# Designing a nanobody against an MpsC domain protein

The target was a Na+-translocating membrane potential-generating system MpsC domain-containing protein from Tissierellia.

Target sequence: MGNSVVGVERRVKKRIEDSFKAFMSKHFSRGPGLVKVYAIENCITIYCKNILTPLEKKLFIEDKEGELLIKSFREKLILNNEVEFLNMVNDSIDTTISSYYIDFNIKDDSLACVFILN

Starting nanobody: QVQLQESGGGLVQAGGSLRLSCAASGRTDSLVAMGWFRQAPGKEREFVTAIGLDIDITNYADSVKGRFTISRDNAKNTAYLQMNSLKPEDTAVYYCAGFGIDYGDGPTEKTYWGQGTQVTVSS

The two are predicted to dock like this:
């Protein structure tokens, strides 16, 4: 829940949520099971769960090496689609993205993105 | 876009060794990792090992740790599986897998499979 949201309306958050689901479905062969969007000041956070494919789960064997391998795969795919990835947010805001961060928690079957706006 | 060619399977006595090879061709720059899965008769395909191509990481199923070693030669686009101290329960069809990106309209994740090679370990 975004308690101190300024400049980001409920409609904008929904648009970002829908765009993120579409991106994941298109490029990772399945959409996430849960997407939450938070916005506070110039920061937009997206949290997603249930992101791994059945094949990725087979590669994950409850150790650090498996997690790193899946992370590297996911990161490469995001980077190869970076323009489309950023446009999920850019197309919904009145300003531009200054920087972004993404990390995967493979054990939790989740990811988080933080977008810093200008 | 990526083709995988396996070699090195065969029949071996328990306690013996085999070395499998998997040569990748085509859009091999699209691969992030290569690995091996196996399928014994009447069982589901199971993970054996994988190696990162962009990062220096290897991953092994518990059942093969200490006995199997995966390696790669990036110049040849080839992954190798050295299988030592083989047991009858290692008997299976071994499939090479390539994990990468299909660069068609809108890059998407893709897994490429070899045709499989039979490994039989006699007691």
């Amino acid at each position: 829940m975004g308690n101190s949201v300024v400049g980001v309306e409920r409609r904008v958050k929904k648009r970002i949520e829908d765009s993120f689901k579409a991106f994941m479905s298109k490029h990772f062969s399945r959409g996430p099971g849960l997407v939450k969007v938070y916005a506070i000041e110039n920061c937009i956070t997206i949290y997603c769960k249930n992101i791994l494919t059945p094949l990725e789960k087979k590669l994950f064997i409850e150790d650090k090496e498996g997690e790193l391998l899946i992370k590297s795969f996911r990161e490469k795919l995001i980077l190869n689609n970076e323009v489309e990835f950023l446009n999920m947010v850019n197309d919904s805001i009145d300003t531009t993205i200054s920087s972004y961060y993404i990390d995967f928690n493979i054990k939790d079957d989740s990811l988080a993105c933080v977008f810093i706006l200008n | 876009q990526v083709q995988l060619q396996e070699s090195g399977g065969g029949l071996v006595q328990a306690g013996g060794s085999l070395r499998l090879s998997c040569a990748a061709s085509g859009r091999t720059d699209s691969l992030v990792a290569m690995g091996w899965f196996r399928q014994a008769p009447g069982k589901e395909r199971e993970f054996v090992t994988a190696i990162g191509l962009d990062i220096d990481i290897t991953n092994y199923a518990d059942s093969v740790k200490g006995r199997f070693t995966i390696s790669r030669d990036n110049a040849k686009n080839t992954a190798y599986l050295q299988m030592n101290s083989l047991k009858p329960e290692d008997t299976a069809v071994y499939y090479c897998a390539g994990f990468g990106i299909d660069y068609g309209d809108g890059p998407t994740e893709k897994t490429y499979w070899g045709q499989g090679t039979q490994v039989t370990v006699s007691s």

The site was mostly helical, with nonpolar target residues such as Phe28, Leu55, Leu59, Phe73 and Leu77 among polar ones such as His27, Glu56, Glu65 and Asn81. Numbering runs sequentially along each chain, without an antibody scheme. Every structure, gain, loss and tie described here was computed rather than measured. Each candidate carried replacements in the binder and was compared with the reference, the best design up to that point.

Candidate 1. With p.Glu109Trp in CDR3, predicted affinity decreased relative to the reference. Glu109 had made a backbone-to-backbone hydrogen bond with target His27 and lain against Phe28 and Phe73, close to the like charge of Glu56. Tryptophan removed that charge but yielded no reliable pose, perhaps because its rigid rings did not fit.

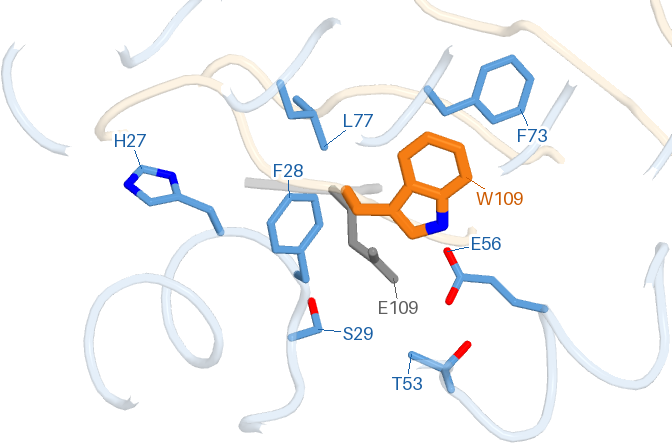
Binder p.Glu109Trp (old side chain gray, new orange) is shown with target His27, Phe28, Glu56 and Phe73 (blue). These views use one predicted model apiece and draw its polar contacts as dashes; the description keeps to bonds found in a majority of the models.

Candidate 2. The p.Ile57Tyr, p.Glu109Met and p.Thr111Ile variant was predicted to bind more strongly and became the reference. In CDR2, Ile57 had touched target Glu65 and Leu68; Tyr57 hydrogen-bonded to the target's Leu59 backbone and met Phe60, Asp63 and Gly66. Met109 kept the bond to His27 and the aromatic contacts, adding packing against target Glu56, Arg74 and Leu77 and a backbone bond to Ser29. Ile111, like threonine, rested on target Leu55. Better nonpolar packing and relief of charge repulsion plausibly outweighed a lost salt bridge from binder Asp54 to target Lys76, but no single replacement could be credited.

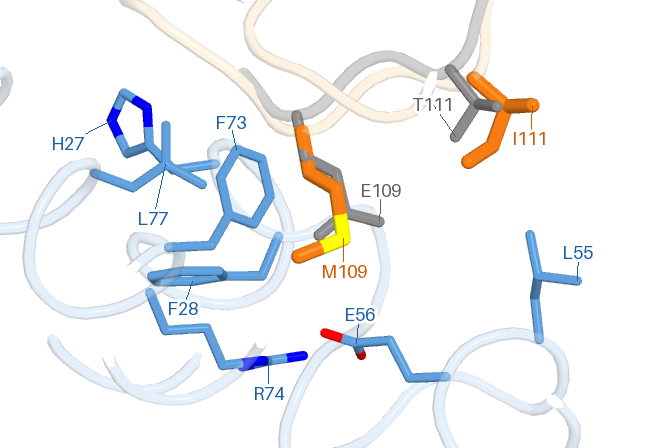
Binder p.Glu109Met and p.Thr111Ile are shown with target His27, Phe28, Leu55, Glu56 and Phe73.

Candidate 3. Together, p.Gly52Val, p.Phe99Leu and p.Pro107Asp made the binder far less potent in prediction. Gly52 had grazed target Leu69, Phe99 had contacted Ile70 and Phe73, and Pro107 had made backbone hydrogen bonds to His27 and Asn81. No dependable complex emerged, so the cause remained unassigned.

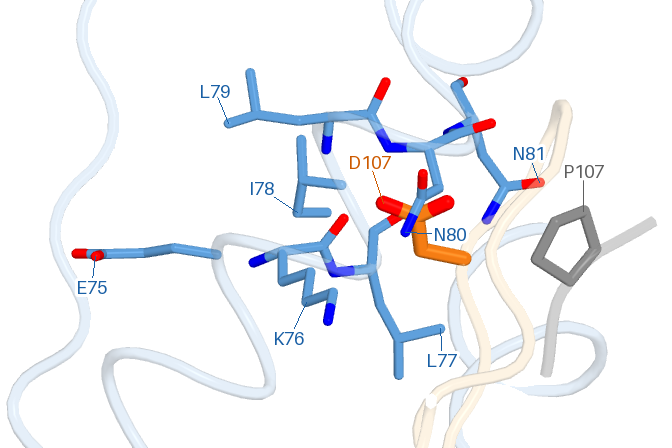
Binder p.Pro107Asp, laid onto the earlier pose, is shown with target Lys76, Leu77, Asn80 and Asn81.

Candidate 4. With p.Tyr57His, computed affinity fell. Histidine hydrogen-bonded to target Asp63 and the Gly66 backbone but gave up tyrosine's Phe60 contact and bond to the Leu59 backbone. Binder Asn59 lost its bond to that backbone too. The shorter ring apparently lacked the reach this position needed.

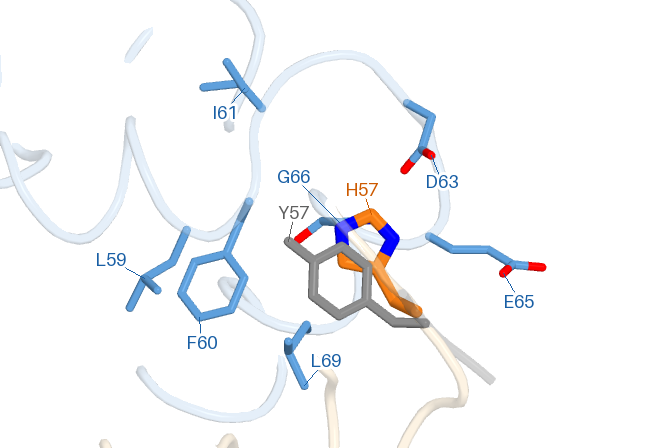
Binder p.Tyr57His is shown with target Leu59, Phe60, Asp63 and Gly66.

Candidate 5. The p.Gly106Leu and p.Met109Asp variant was predicted to bind far less strongly, and its placement was uncertain. Gly106 had only brushed target His27 and Asn81, whereas Met109 had packed extensively. Aspartate probably restored repulsion with target Glu56, though leucine could also have disturbed the loop.

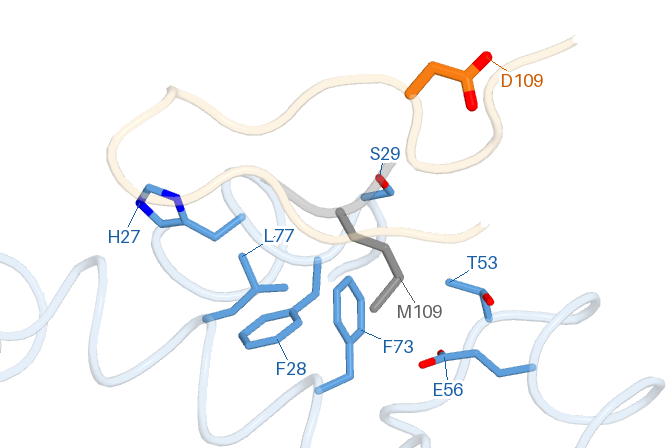
Binder p.Met109Asp, laid onto the earlier pose, is shown with target Phe28, Glu56 and Phe73.

Candidate 6. Combining p.Asn59Met and p.Gly106His left the binder far less potent in the model, with no credible pose. Methionine lacked the amide with which Asn59 had bonded to the target's Leu59 backbone, and histidine added bulk at a glycine near target His27. Either could have been responsible.

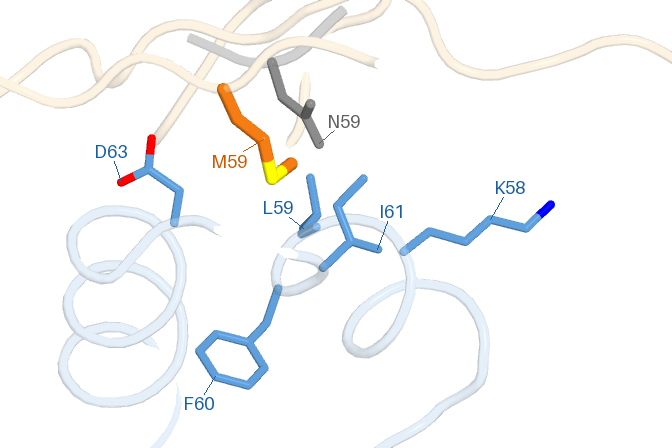
Binder p.Asn59Met is shown with target Lys58, Leu59 and Phe60.

Candidate 7. With p.Ala33Thr, p.Gly52Phe and p.Gly106Val, predicted affinity dropped sharply and no pose could be trusted. Ala33 in CDR1 had made no steady contact, and both glycines had touched the target only lightly. Glycine allows tight spaces and unusual backbone angles, so larger residues may have crowded or distorted the loops.

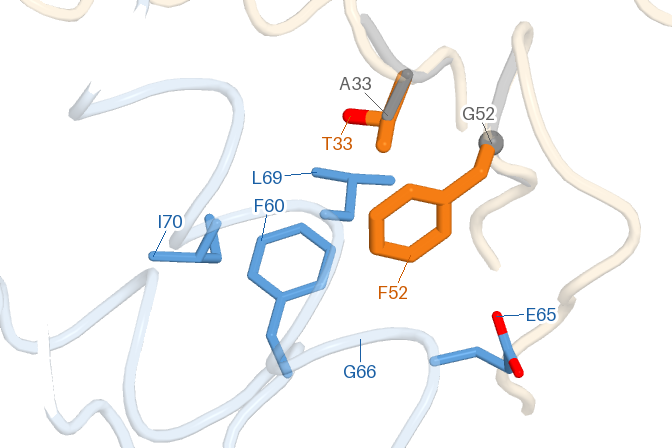
Binder p.Gly52Phe and p.Ala33Thr, laid onto the earlier pose, are shown with target Phe60, Leu69 and Ile70.

Candidate 8. The p.Ile55Leu and p.Tyr103Phe variant was expected to bind much more weakly. Ile55 had leaned on target Leu69, while Tyr103 had skimmed Lys76 and Asn80. These contacts did not explain why two conservative replacements left no reliable pose.

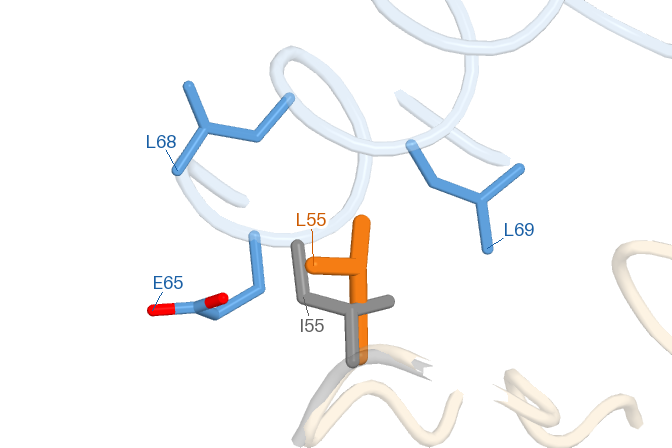
Binder p.Ile55Leu is shown with target Glu65, Leu68 and Leu69.

Candidate 9. On its own, p.Met109Leu rendered the binder far less potent in prediction, without a dependable pose. Methionine had lain among target Phe28, Phe73 and Leu77. Leucine is also nonpolar but shorter and branched, suggesting that this space required a slender, flexible chain.

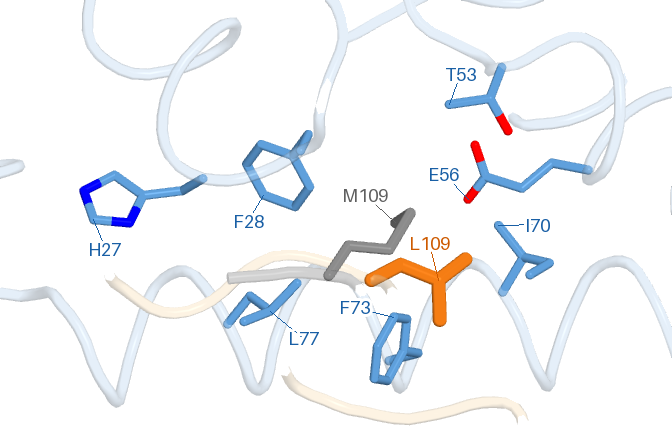
Binder p.Met109Leu, laid onto the earlier pose, is shown with target Phe28, Phe73 and Leu77.

Candidate 10. With p.Asp56His in CDR2, modelled affinity decreased. Both side chains barely reached target Glu65, but binder Val32 lost contact with target Leu69, and binder Tyr57 with target Phe60. The effect was probably indirect, through loop positioning.

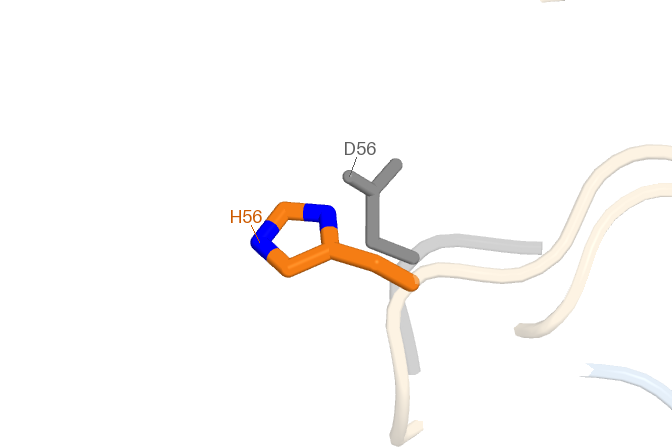
Binder p.Asp56His is shown with no target residue close enough to draw.

Candidate 11. The p.Asp105Asn variant was predicted to bind about as strongly as the reference and was not kept. Both residues only grazed target Lys26, so the charge at this CDR3 position seemed to matter little.

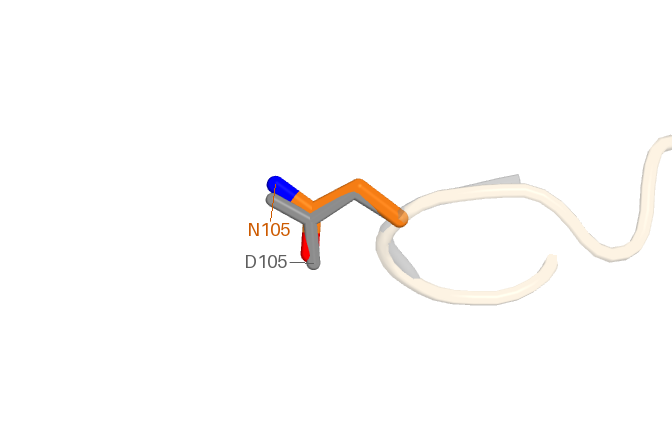
Binder p.Asp105Asn is shown with no target residue near enough to draw.

Candidate 12. Pairing p.Phe99Leu with p.Asp105Asn made the binder more potent in prediction, and both were carried forward. Leu99 kept phenylalanine's contact with target Phe73 but not Ile70, while Asn105 remained peripheral. Since p.Asp105Asn alone had been neutral, leucine probably supplied the gain, although the contacts did not explain it. This also pointed to the other two replacements as the likelier problem in candidate 3.

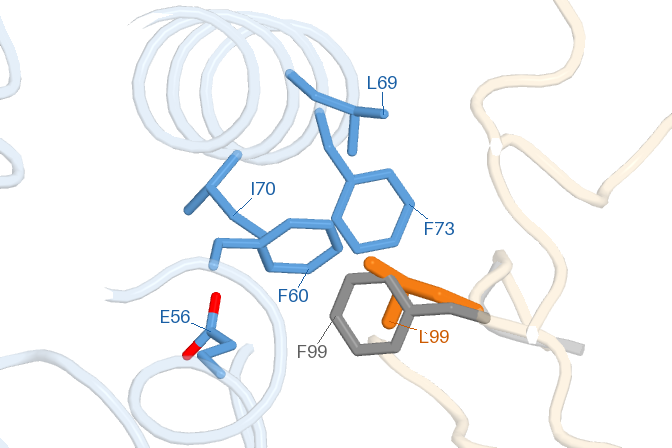
Binder p.Phe99Leu is shown with target Leu69, Ile70 and Phe73.

Candidate 13. With p.Leu99Ile and p.Tyr103Lys, computed affinity fell steeply and the pose became unreliable. Isoleucine branches nearer the backbone and may have fitted poorly against target Phe73. Alternatively, lysine may have been repelled by target Lys76, which Tyr103 had brushed.

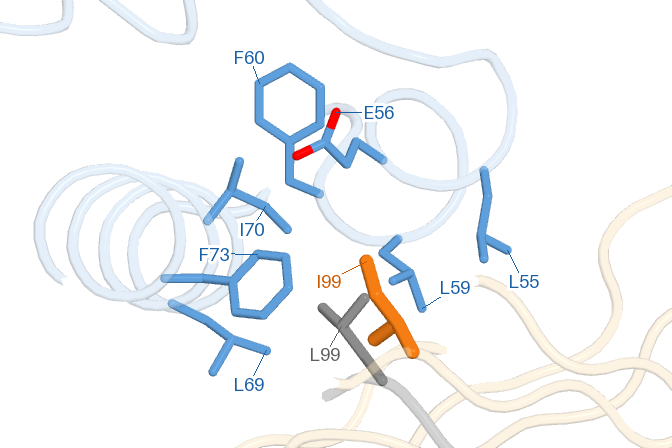
Binder p.Leu99Ile is shown with target Leu69, Ile70 and Phe73.

Candidate 14. The p.Tyr57Arg variant was predicted to bind less strongly. Arginine formed a salt bridge with target Glu65 and touched Leu68, but abandoned the Leu59 backbone bond and packing on Phe60, Gly66 and Leu69. The charge pair apparently could not repay those losses.

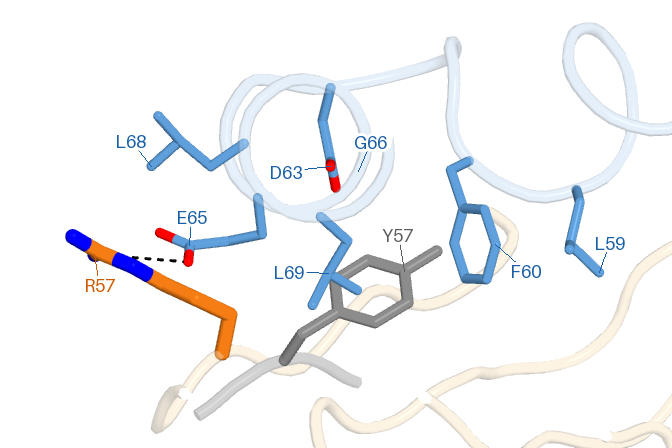
Binder p.Tyr57Arg is shown with target Leu59, Phe60, Glu65 and Leu68.

Candidate 15. Introducing p.Thr58Ser left predicted potency about equal, and the reference stood. Either residue made only glancing contact with target Asp63, so threonine's methyl group appeared dispensable.

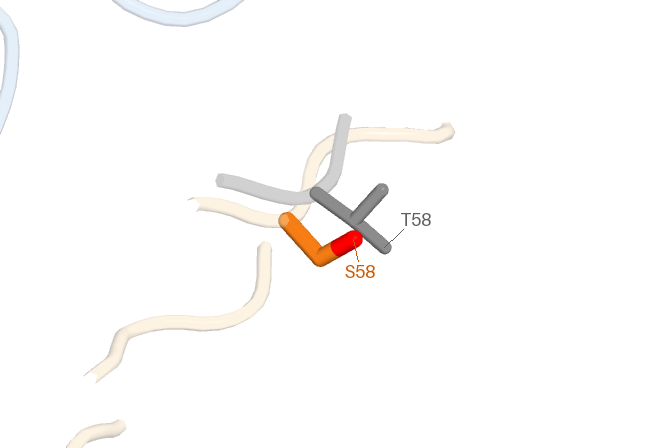
Binder p.Thr58Ser is shown with no target residue in drawing range.

Candidate 16. With p.Tyr57Lys, p.Leu99Phe and p.Gly106Pro, modelled affinity decreased greatly and no trustworthy pose remained. Phe99 had been tolerated earlier beside target Phe73. The likelier causes were losing tyrosine's ring and hydrogen bond, or stiffening the loop near target Asn81 with proline.

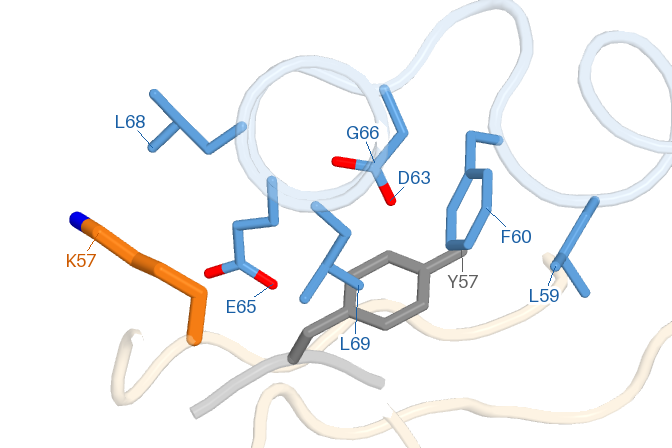
Binder p.Tyr57Lys is shown with target Leu59, Phe60, Glu65 and Gly66.

Candidate 17. The p.Pro107Asn variant was predicted to bind far more strongly and became the reference. Asparagine kept proline's backbone bonds to target His27 and Asn81 and added hydrogen bonds to Asn81 and the Asn80 backbone. Binder Gly106 gained a backbone bond to target His27, and binder Thr108 reached target Lys26. A neutral amide, able to both donate and accept hydrogen bonds, seemed well matched to this polar edge.

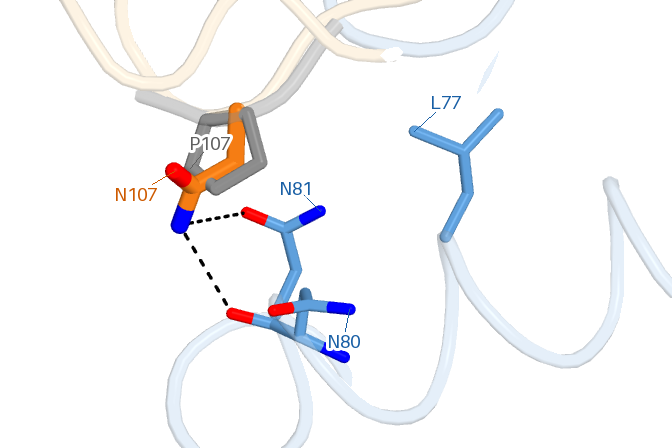
Binder p.Pro107Asn is shown with target Leu77, Asn80 and Asn81.

Candidate 18. Introducing p.Ile111Glu made the binder less potent in prediction, so it was not kept. Glutamate still touched target Leu55, and binder Phe37 gained target Lys58, but binder Tyr57 lost target Phe60 and Asp63, and binder Asn59 lost its hydrogen bond. A charge against leucine plausibly unsettled the wider interface.

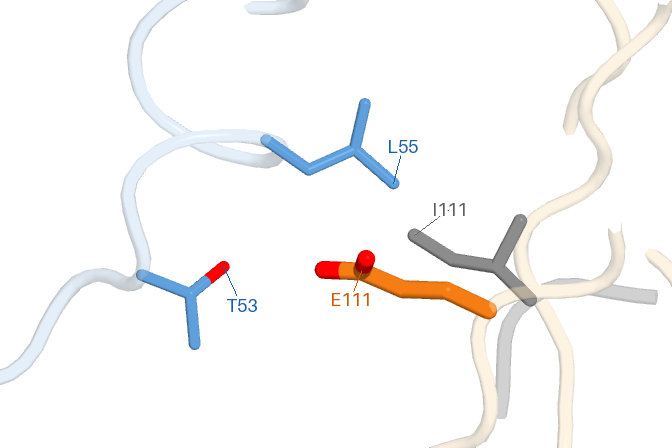
Binder p.Ile111Glu is shown with target Thr53 and Leu55.

The best design was candidate 17, carrying p.Ile57Tyr, p.Phe99Leu, p.Asp105Asn, p.Pro107Asn, p.Glu109Met and p.Thr111Ile. Its interface was modelled with confidence, and its predicted binding was far better than at the start.

Final nanobody: QVQLQESGGGLVQAGGSLRLSCAASGRTDSLVAMGWFRQAPGKEREFVTAIGLDIDYTNYADSVKGRFTISRDNAKNTAYLQMNSLKPEDTAVYYCAGLGIDYGNGNTMKIYWGQGTQVTVSS

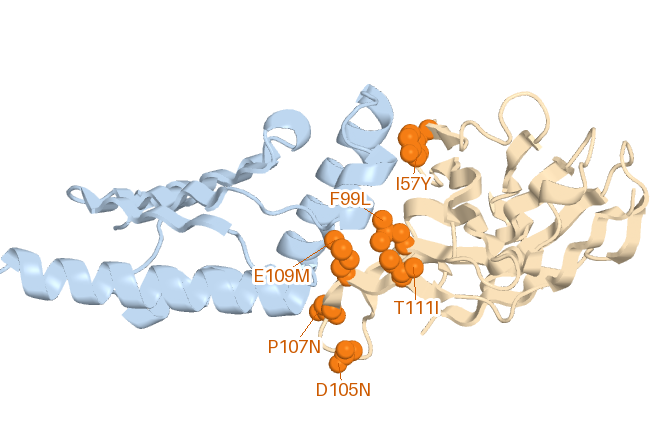
The final complex shows the target in pale blue, the binder in pale orange and side chains differing from the start as orange spheres.

For this target, the predictions favored a nonpolar center with hydrogen bonds at either side. In the binder's center, they favored flexible methionine at 109 against target Phe28, Phe73 and Leu77, leucine at 99 against Phe73, and an uncharged residue such as isoleucine at 111 against Leu55. Binder Val32, Phe37, Phe47, Ile55 and Ile101 supplied further packing. On one side, binder Tyr57 and Asn59 bonded to the target's Leu59 backbone. On the other, binder Asn107 engaged target Asn80 and Asn81, while the CDR3 backbone held target His27.

The predictions disfavored tryptophan or leucine at binder position 109, histidine or arginine at 57, histidine at 56 and glutamate at 111. Every candidate replacing binder Gly52 or Gly106 also fared poorly, though always alongside other replacements, so keeping both glycines was the cautious choice. Binder positions 58 and 105 tolerated the conservative replacements tried.